# Editing a nanobody against 7,8-dihydroneopterin aldolase

The target is 7,8-dihydroneopterin aldolase from Chloroflexota: MYYNIVKKNKVDTIIIEEIELFCIVGVNQWERETPQRILVDLLLETDLSSSIKTDKIANTVNYRDIVKKVSRLVKNSNYKLIESLAGKLADECLGEPLVTGVTVTLKKPGAVRFSKSVGVKIHREK

The starting nanobody, numbered sequentially along its chain, is: QVQLVESGGGLVRTGGSLRLSCAASGSISSRLVFKWYRQAPGLQREWIATIGSFGEVYYASSVEGRFTGSRENEETVYLYLNNLEPEDTAVYYCEVEDVETYEPYWGQGTQVTVSS

Backbone model:
């Protein structure tokens, strides 16, 4: 029996860590009335080979624009579940032409007693 | 321990302005998130603004466009109250949260009274 071994292509990433945002999220009454602090990490899969060679902004992902879009989305959100918000953040990142995949980590620091944070980590590709 | 001192309240006429301040002191080892609340007589405390640890400001819809929050430094924030109306009469409270410990600290409040 012959097996084909497919080597996964290595993918460059852009790292954006610990975006501090405040939004309404959660199901409890007190959570519906006051924004909670969340931390968002984004790992953006993209091919950096062209920007490495040319040193041109047009050939890479504009991470400032992504942070602005993510921030606006979160500020205007009122989801009950953090995974719902994380899913929408992934969709927003994948809307960028040069982004081929994204890993979103969304944490609520100090949300559960005796835990530093609770959160979700999701991965999506085009 | 973190201690908070709110100031800047007072009596002002309709359409007037005030600047509230909140200064944190004590054992501060990390960045602080500041929140402003107000409580009118007989009502529940209402969140009105949050000043994040990097200075980004979030507003309740009831005050957006009239109130402006800013961070002077790591330990002091302001809330500018503009175009005040009698309905803005309340005790204004500052809450601070250390981003590492998550323990909230509250000030004693500063009275804002808006007259006709």
């Amino acid at each position: 029996m012959y097996y084909n071994i497919v080597k996964k292509n290595k993918v460059d990433t852009i790292i954006i860590e610990e975006i501090e945002l405040f939004c309404i999220v959660g199901v409890n009454q007190w959570e519906r009335e006051t924004p909670q602090r969340i931390l968002v990490d984004l790992l953006l899969e993209t091919d950096l080979s062209s920007s490495i060679k040319t040193d041109k902004i047009a050939n890479t992902v504009n991470y400032r624009d992504i942070v602005k879009k993510v921030s606006r989305l979160v500020k205007n959100s009122n989801y009950k579940l953090i995974e719902s918000l994380a899913g929408k953040l992934a969709d927003e990142c994948l809307g960028e032409p040069l982004v081929t995949g994204v890993t979103v980590t969304l944490k609520k620091p100090g949300a559960v007693r005796f835990s530093k944070s609770v959160g979700v980590k999701i991965h999506r590709e085009k | 321990q973190v201690q908070l001192v709110e100031s800047g309240g007072g009596l002002v006429r309709t359409g007037g302005s005030l600047r509230l301040s909140c200064a944190a002191s004590g054992s501060i080892s990390s960045r602080l998130v500041f929140k402003w609340y107000r409580q009118a007589p007989g009502l529940q405390r209402e969140w009105i603004a949050t000043i994040g640890s990097f200075g980004e400001v979030y507003y309740a819809s009831s005050v957006e466009g009239r109130f402006t929050g800013s961070r002077e430094n790591e330990e002091t924030v302001y809330l500018y109250l503009n175009n005040l109306e009698p309905e803005d009469t309340a005790v204004y409270y500052c809450e601070v949260e250390d981003v590492e410990t998550y323990e909230p600290y509250w000030g004693q409040g500063t009275q804002v009274t808006v007259s006709s």

All structures and effects described here come from calculation, with none measured in the laboratory.

## The CDR2 and CDR3 contacts

Mutant 1 makes the binder edits S53T, E56G, V99T and Y102Q. On the target, S53 hydrogen-bonds to E20, E56 forms a salt bridge with K75, V99 rests against R37, and Y102 covers P109 and G110. How does it compare with the start?

Prediction: The calculation finds little difference, so the start remains the running best. T53 adds packing against target E20 and T99 keeps R37, while G56 loses the salt bridge and Q102 retains only G110. Gains and losses may cancel.

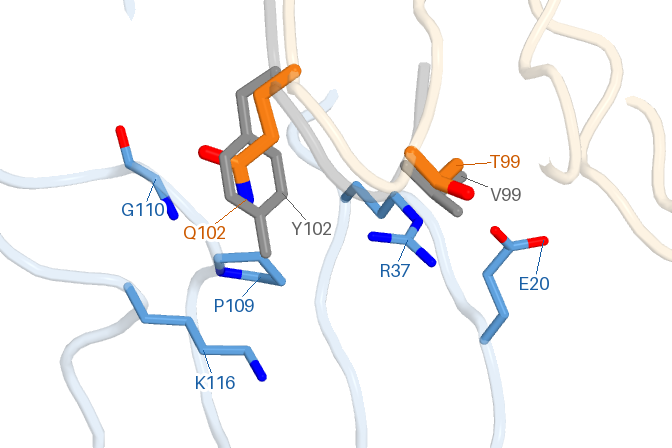
Y102Q and V99T near target R37, P109 and G110, with old side chains gray, new ones orange and target residues blue. Throughout, dashed lines are the polar contacts of just the one model drawn; the description keeps to bonds found in a majority of the models.

Mutant 2 combines V33H, G52A, Y58F and V99L. V33 lies against target F22, G52 grazes E20 and F22, Y58 contacts F22 and K75, and V99 meets R37. What follows?

Prediction: It is strongly disfavored by the calculation, which finds no reliable binding arrangement. Crowding near target F22 is possible, but no single edit can be blamed.

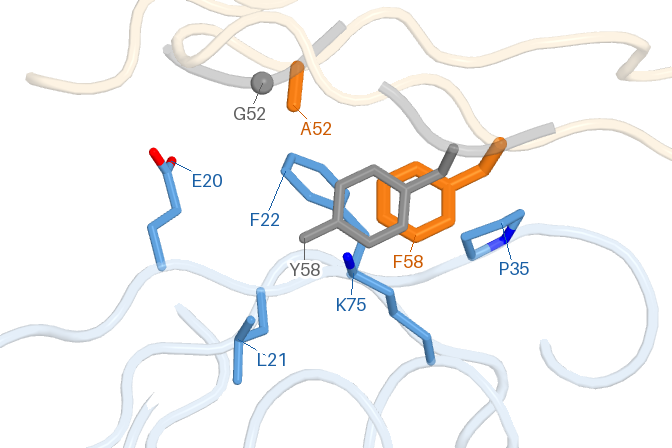
Y58F and G52A beside target E20, F22 and K75.

Mutant 3 carries S53T, F54W, V99E and Y102L. S53 and F54 both contact target E20, V99 touches R37, and Y102 lies on P109 and G110. How does it fare?

Prediction: This is expected to be a weaker binder, and its placement is uncertain. S53T also appears in the neutral mutant 1, so suspicion falls on the other edits.

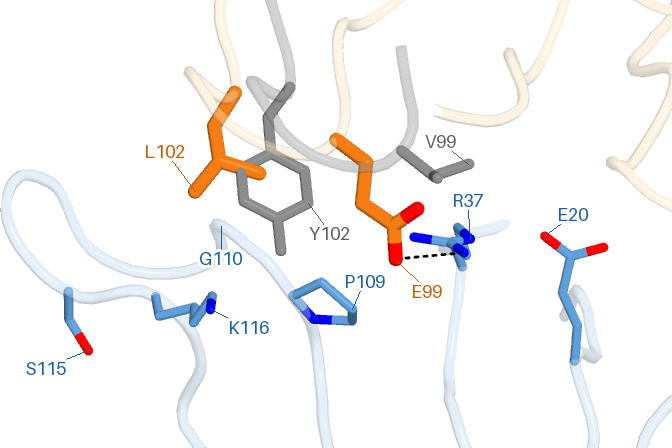
Y102L and V99E near target R37, P109 and G110.

Mutant 4 has only F54N, replacing a ring that leans on target E20. What does a small amide do here?

Prediction: The predicted effect is strongly negative, with no dependable pose. Asparagine may be too short to replace the ring's contact with the glutamate side chain.

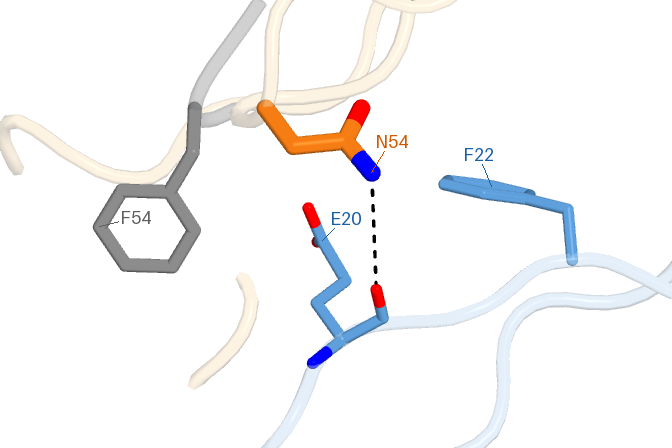
F54N with target E20 and F22.

Mutant 5 pairs S53T with Y102H. S53 hydrogen-bonds to target E20, and Y102 sits against P109 and G110. What is the effect?

Prediction: The pair is favored by the calculation and becomes the running best. T53 keeps the backbone and side-chain hydrogen bonds to target E20 and adds packing, probably through its methyl group. H102 preserves both old contacts, as a flat ring plausibly can against proline and glycine. Their separate contributions are unknown.

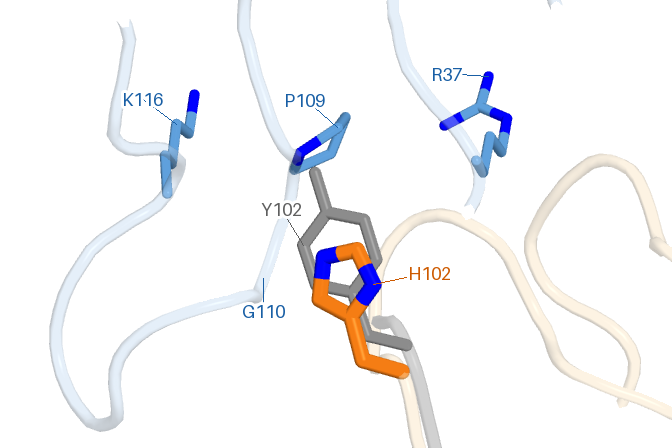
Y102H against target P109 and G110.

## Around target F22 and P35

Mutant 6 introduces Y58E. In the running best, Y58 nestles against target L21 and F22. How does the model respond?

Prediction: A much weaker binder is expected, with no settled position on the target. A charged carboxylate is probably a poor partner for these nonpolar residues.

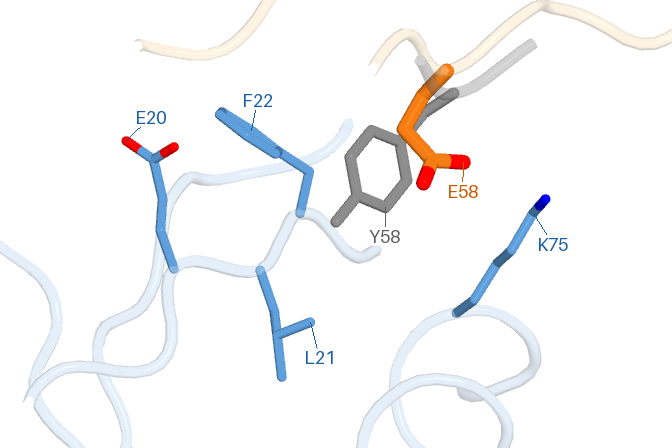
Y58E next to target L21 and F22.

Mutant 7 brings together G52W, T53D, Y58P and H102N. G52 skims target E20 and F22, T53 bonds to E20, Y58 touches L21 and F22, and H102 covers P109 and G110. What results?

Prediction: The calculation strongly disfavors it and cannot place it reliably. D53 could repel target E20, W52 could crowd the interface, and P58 could distort the binder's backbone.

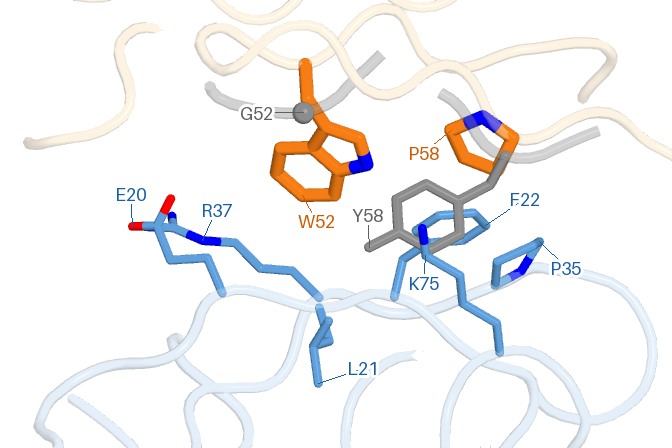
Y58P and G52W near target E20, L21 and F22.

Mutant 8 contains V33D, K35R, G52H and T53I. V33 contacts target F22, K35 brushes T34 and P35, G52 lies near E20 and F22, and T53 hydrogen-bonds to E20. How does this set perform?

Prediction: Its predicted effect is strongly negative, and no convincing complex emerges. A charge beside target F22 and the loss of the T53 hydroxyl are both plausible causes.

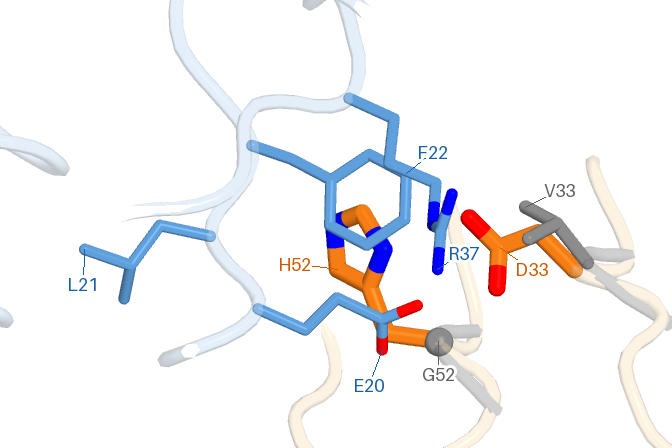
G52H and V33D near target E20 and F22, overlaid on the earlier design's pose.

Mutant 9 makes the single edit Y58W, where tyrosine touches target L21 and F22. What does a larger ring do?

Prediction: Tryptophan is heavily disfavored by the calculation, leaving the pose unresolved. The indole may be too bulky, which suggests that shape matters here as well as nonpolar character.

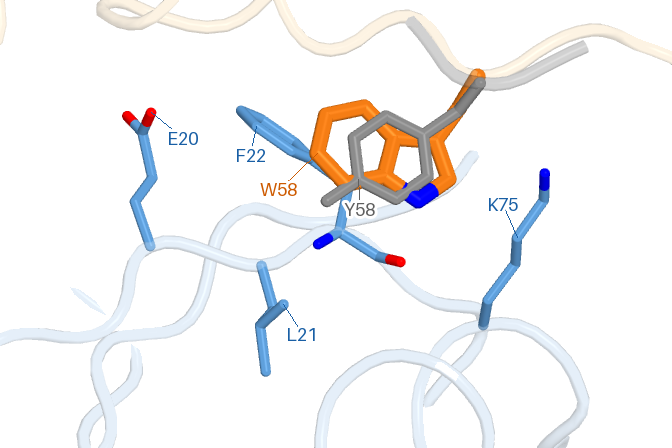
Y58W beside target L21 and F22.

Mutant 10 tests K35R alone. The lysine makes only glancing contact with target T34 and P35. Does the exchange matter?

Prediction: This mutant is expected to be a stronger binder and becomes the running best, now holding R35, T53 and H102. R35 lightly touches target F22, T34 and P35, contacts too faint to explain the gain. The result suggests that the trouble in mutant 8 comes from its other edits.

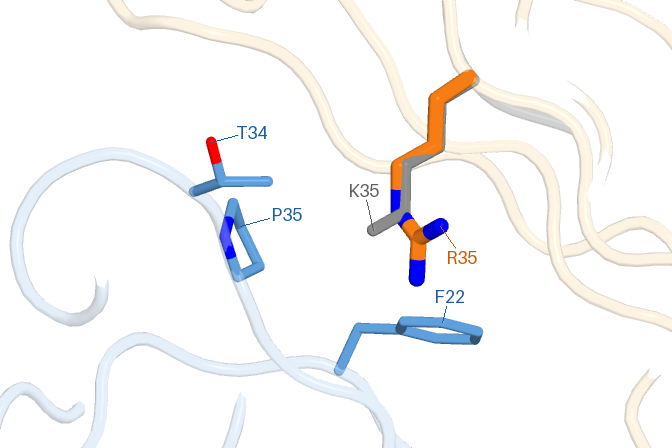
K35R near target F22, T34 and P35.

Mutant 11 joins V33I and F54H. V33 rests on target F22, and F54 on E20. What happens?

Prediction: The predicted effect is about neutral, and neither edit is kept. I33 holds target F22 and also reaches R37, while H54 still lies against E20. The histidine ring may preserve a contact that the smaller asparagine cannot.

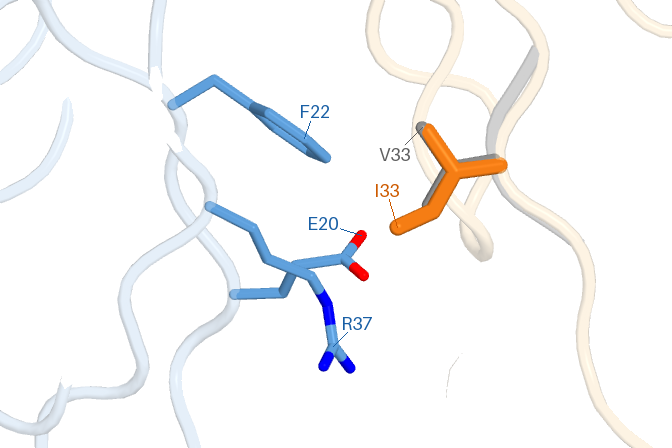
V33I with target F22 and R37.

## From target E20 to P109

Mutant 12 combines G52K, E56D, Y58W and H102W. G52 grazes target E20 and F22, E56 pairs with K75, and H102 meets P109 and G110. In the running best, Y58 contacts F22 and K75 and hydrogen-bonds to the F22 backbone. What is the outcome?

Prediction: A far weaker binder is expected, without a trustworthy pose. Y58W is damaging alone in mutant 9 and may suffice to explain this.

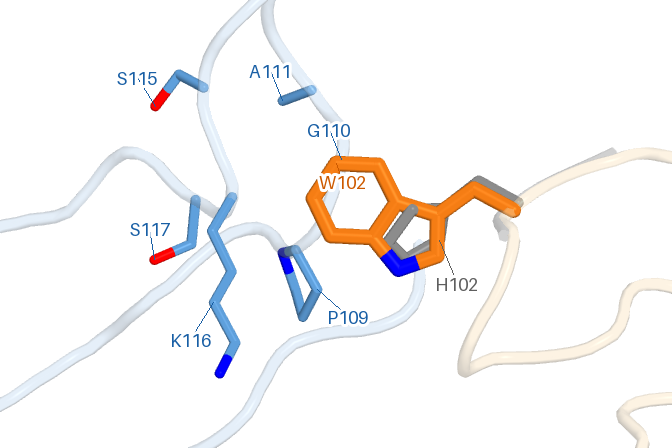
H102W near target P109 and G110, superimposed on the earlier design's pose.

Mutant 13 carries T53R and V99W. T53 bonds to and lies against target E20, while V99 touches R37. How do longer side chains fare?

Prediction: They are strongly disfavored by the calculation, and the binder's placement becomes doubtful. Arginine could in principle pair with glutamate, but either replacement may be too large for its site.

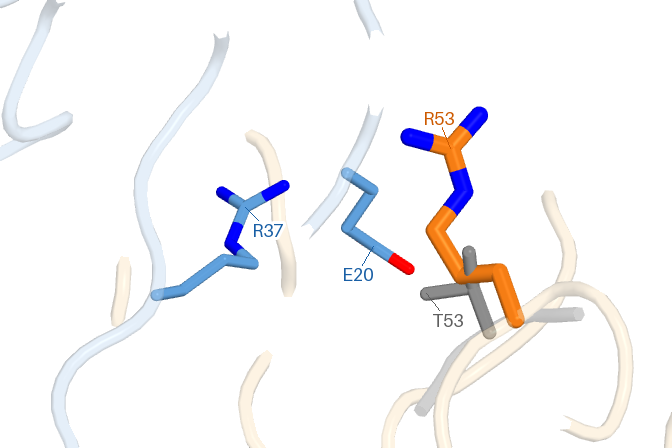
T53R with target E20 and R37.

Mutant 14 isolates V99T, at the contact with target R37. What does swapping a methyl for a hydroxyl do?

Prediction: The calculation is essentially indifferent, and V99 stays. T99 still rests against target R37, probably because threonine has nearly the shape of valine.

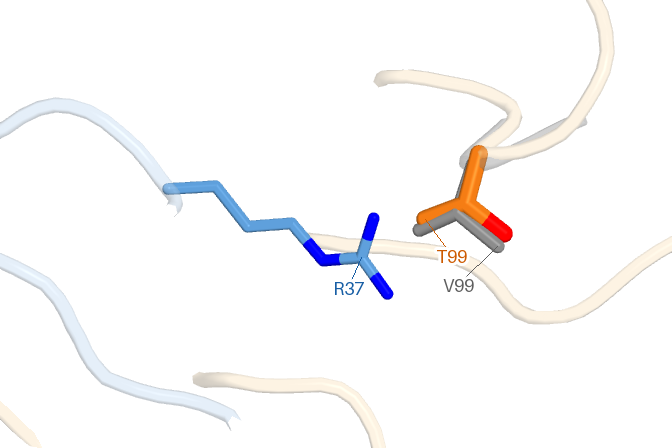
V99T against target R37.

Mutant 15 has R35N, T53Y, Y58F and H102M. R35 brushes target F22, T34 and P35, T53 bonds to E20, Y58 engages F22 and K75, and H102 covers P109 and G110. How does it compare?

Prediction: The predicted effect is sharply negative, with no credible docked structure. All the edits accepted so far are overwritten and the Y58 hydroxyl is removed, so the cause cannot be located.

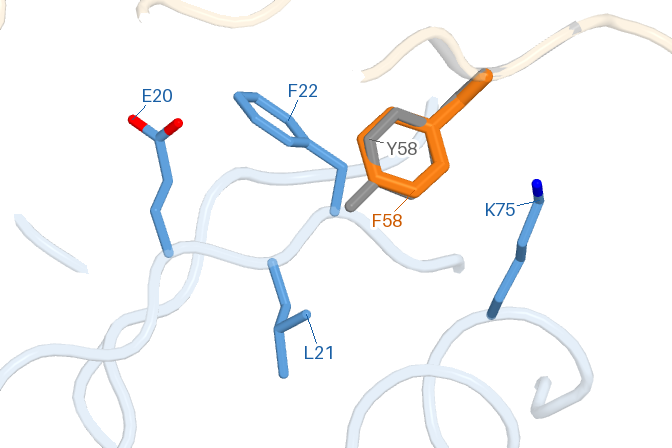
Y58F near target F22 and K75, placed on the earlier design's pose.

## CDR2 and its neighbors

Mutant 16 pairs T50S with Y58H. Both old residues lie against target F22, and Y58 also bonds to its backbone and touches K75. What do smaller side chains do?

Prediction: The mutant is expected to be a much weaker binder. S50 and H58 still touch target F22, but position 58 loses its hydrogen bond and its K75 contact. Reduced nonpolar cover for F22 may contribute.

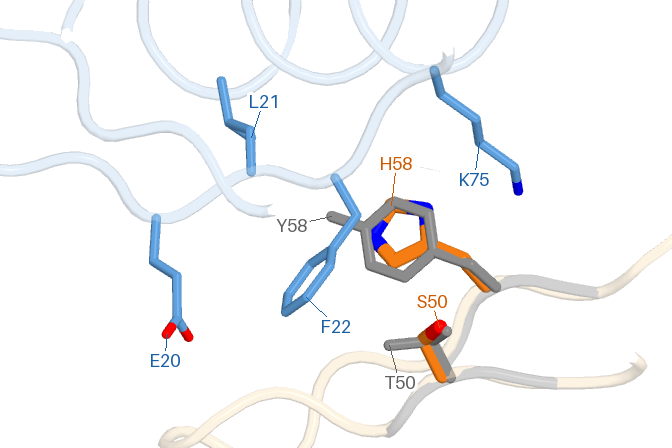
Y58H and T50S around target F22, with K75 also drawn.

Mutant 17 makes G52K, V57I, V99F and H102R. G52 skims target E20 and F22, V57 just reaches K75, V99 contacts R37, and H102 lies on P109 and G110. What is the result?

Prediction: It is strongly disfavored by the calculation, and no clear binding mode appears. Every edit adds size, so crowding is a reasonable but unproven explanation.

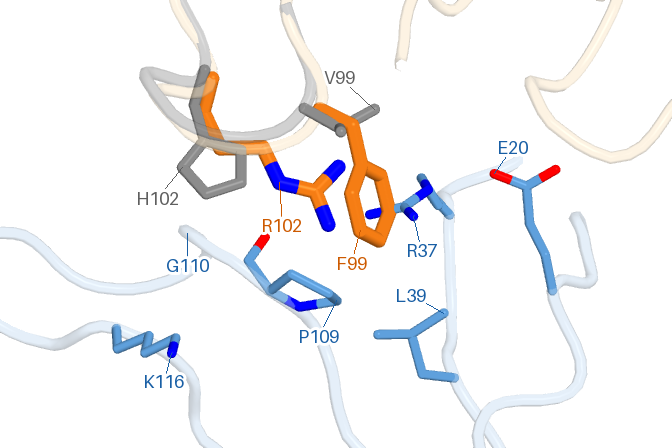
H102R and V99F near target R37, P109 and G110.

Mutant 18 combines T50V, F54R, E56N and Y58I. T50 touches target F22, F54 leans on E20, E56 forms a salt bridge with K75, and Y58 contacts F22 and K75 while bonding to the F22 backbone. How does it fare?

Prediction: The predicted effect is positive, and this becomes the running best. V50 and I58 both press against target F22 and P35. R54 forms a salt bridge with target E18 and bonds to its backbone, while N56 hydrogen-bonds to the side chain and backbone of E20.

Elsewhere, binder R35 gains a hydrogen bond to the target's P35 backbone, binder Y37 bonds to target T34, and binder E64 takes over the salt bridge with target K75. Branched nonpolar residues probably suit the F22 patch, and polar partners the acidic edge, but no edit can be credited separately.

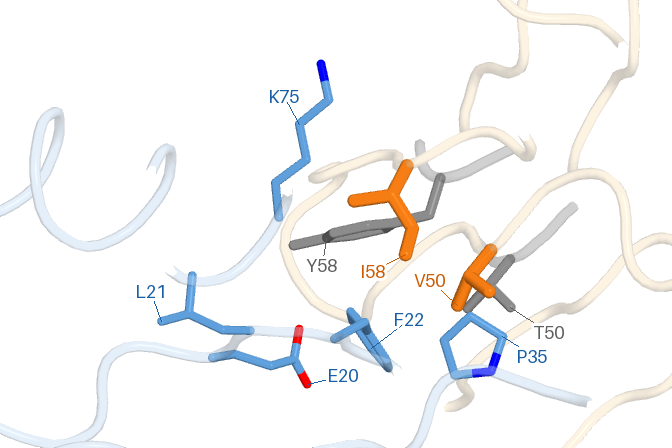
Y58I and T50V beside target F22 and P35.

## The whole interface

Mutant 18 is the overall best, carrying K35R, T50V, S53T, F54R, E56N, Y58I and Y102H. It is expected to be a much stronger binder than the start, and its interface is modelled with confidence.

Its sequence is: QVQLVESGGGLVRTGGSLRLSCAASGSISSRLVFRWYRQAPGLQREWIAVIGTRGNVIYASSVEGRFTGSRENEETVYLYLNNLEPEDTAVYYCEVEDVETHEPYWGQGTQVTVSS

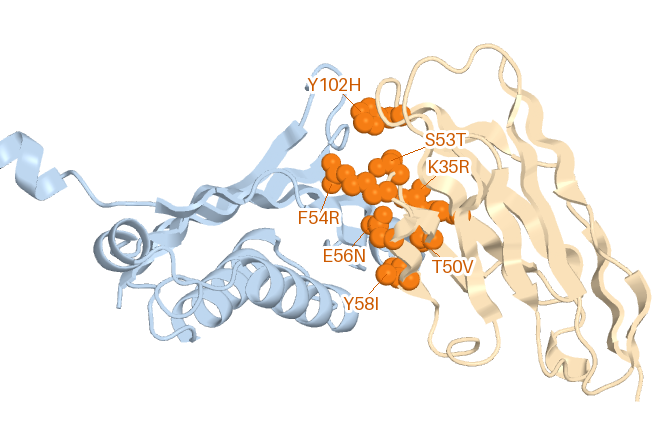
The final complex, with the target pale blue, the binder pale orange and side chains that differ from the start as orange spheres.

The predictions favor compact nonpolar side chains around target F22 and P35, supplied by binder V33, V50 and I58, with W47 against T34 and P35. At the target's acidic E18 and E20, they favor hydrogen-bond donors and a long positive side chain: binder T53, N56 and R54. Binder R35 and Y37 bond to the target's T34–P35 loop, and E64 answers target K75. A small branched residue, valine or threonine, suits position 99 against target R37, and a ring such as histidine suits position 102 against P109 and G110. Binder R31 remains close to the like-charged target R37, a possible liability left untested.

The clearest edits to avoid are Y58E, Y58W and F54N, each strongly disfavored alone. Replacing G52, enlarging position 99, or putting anything besides serine or threonine at 53 also accompanies predicted losses, though only in combination with other edits.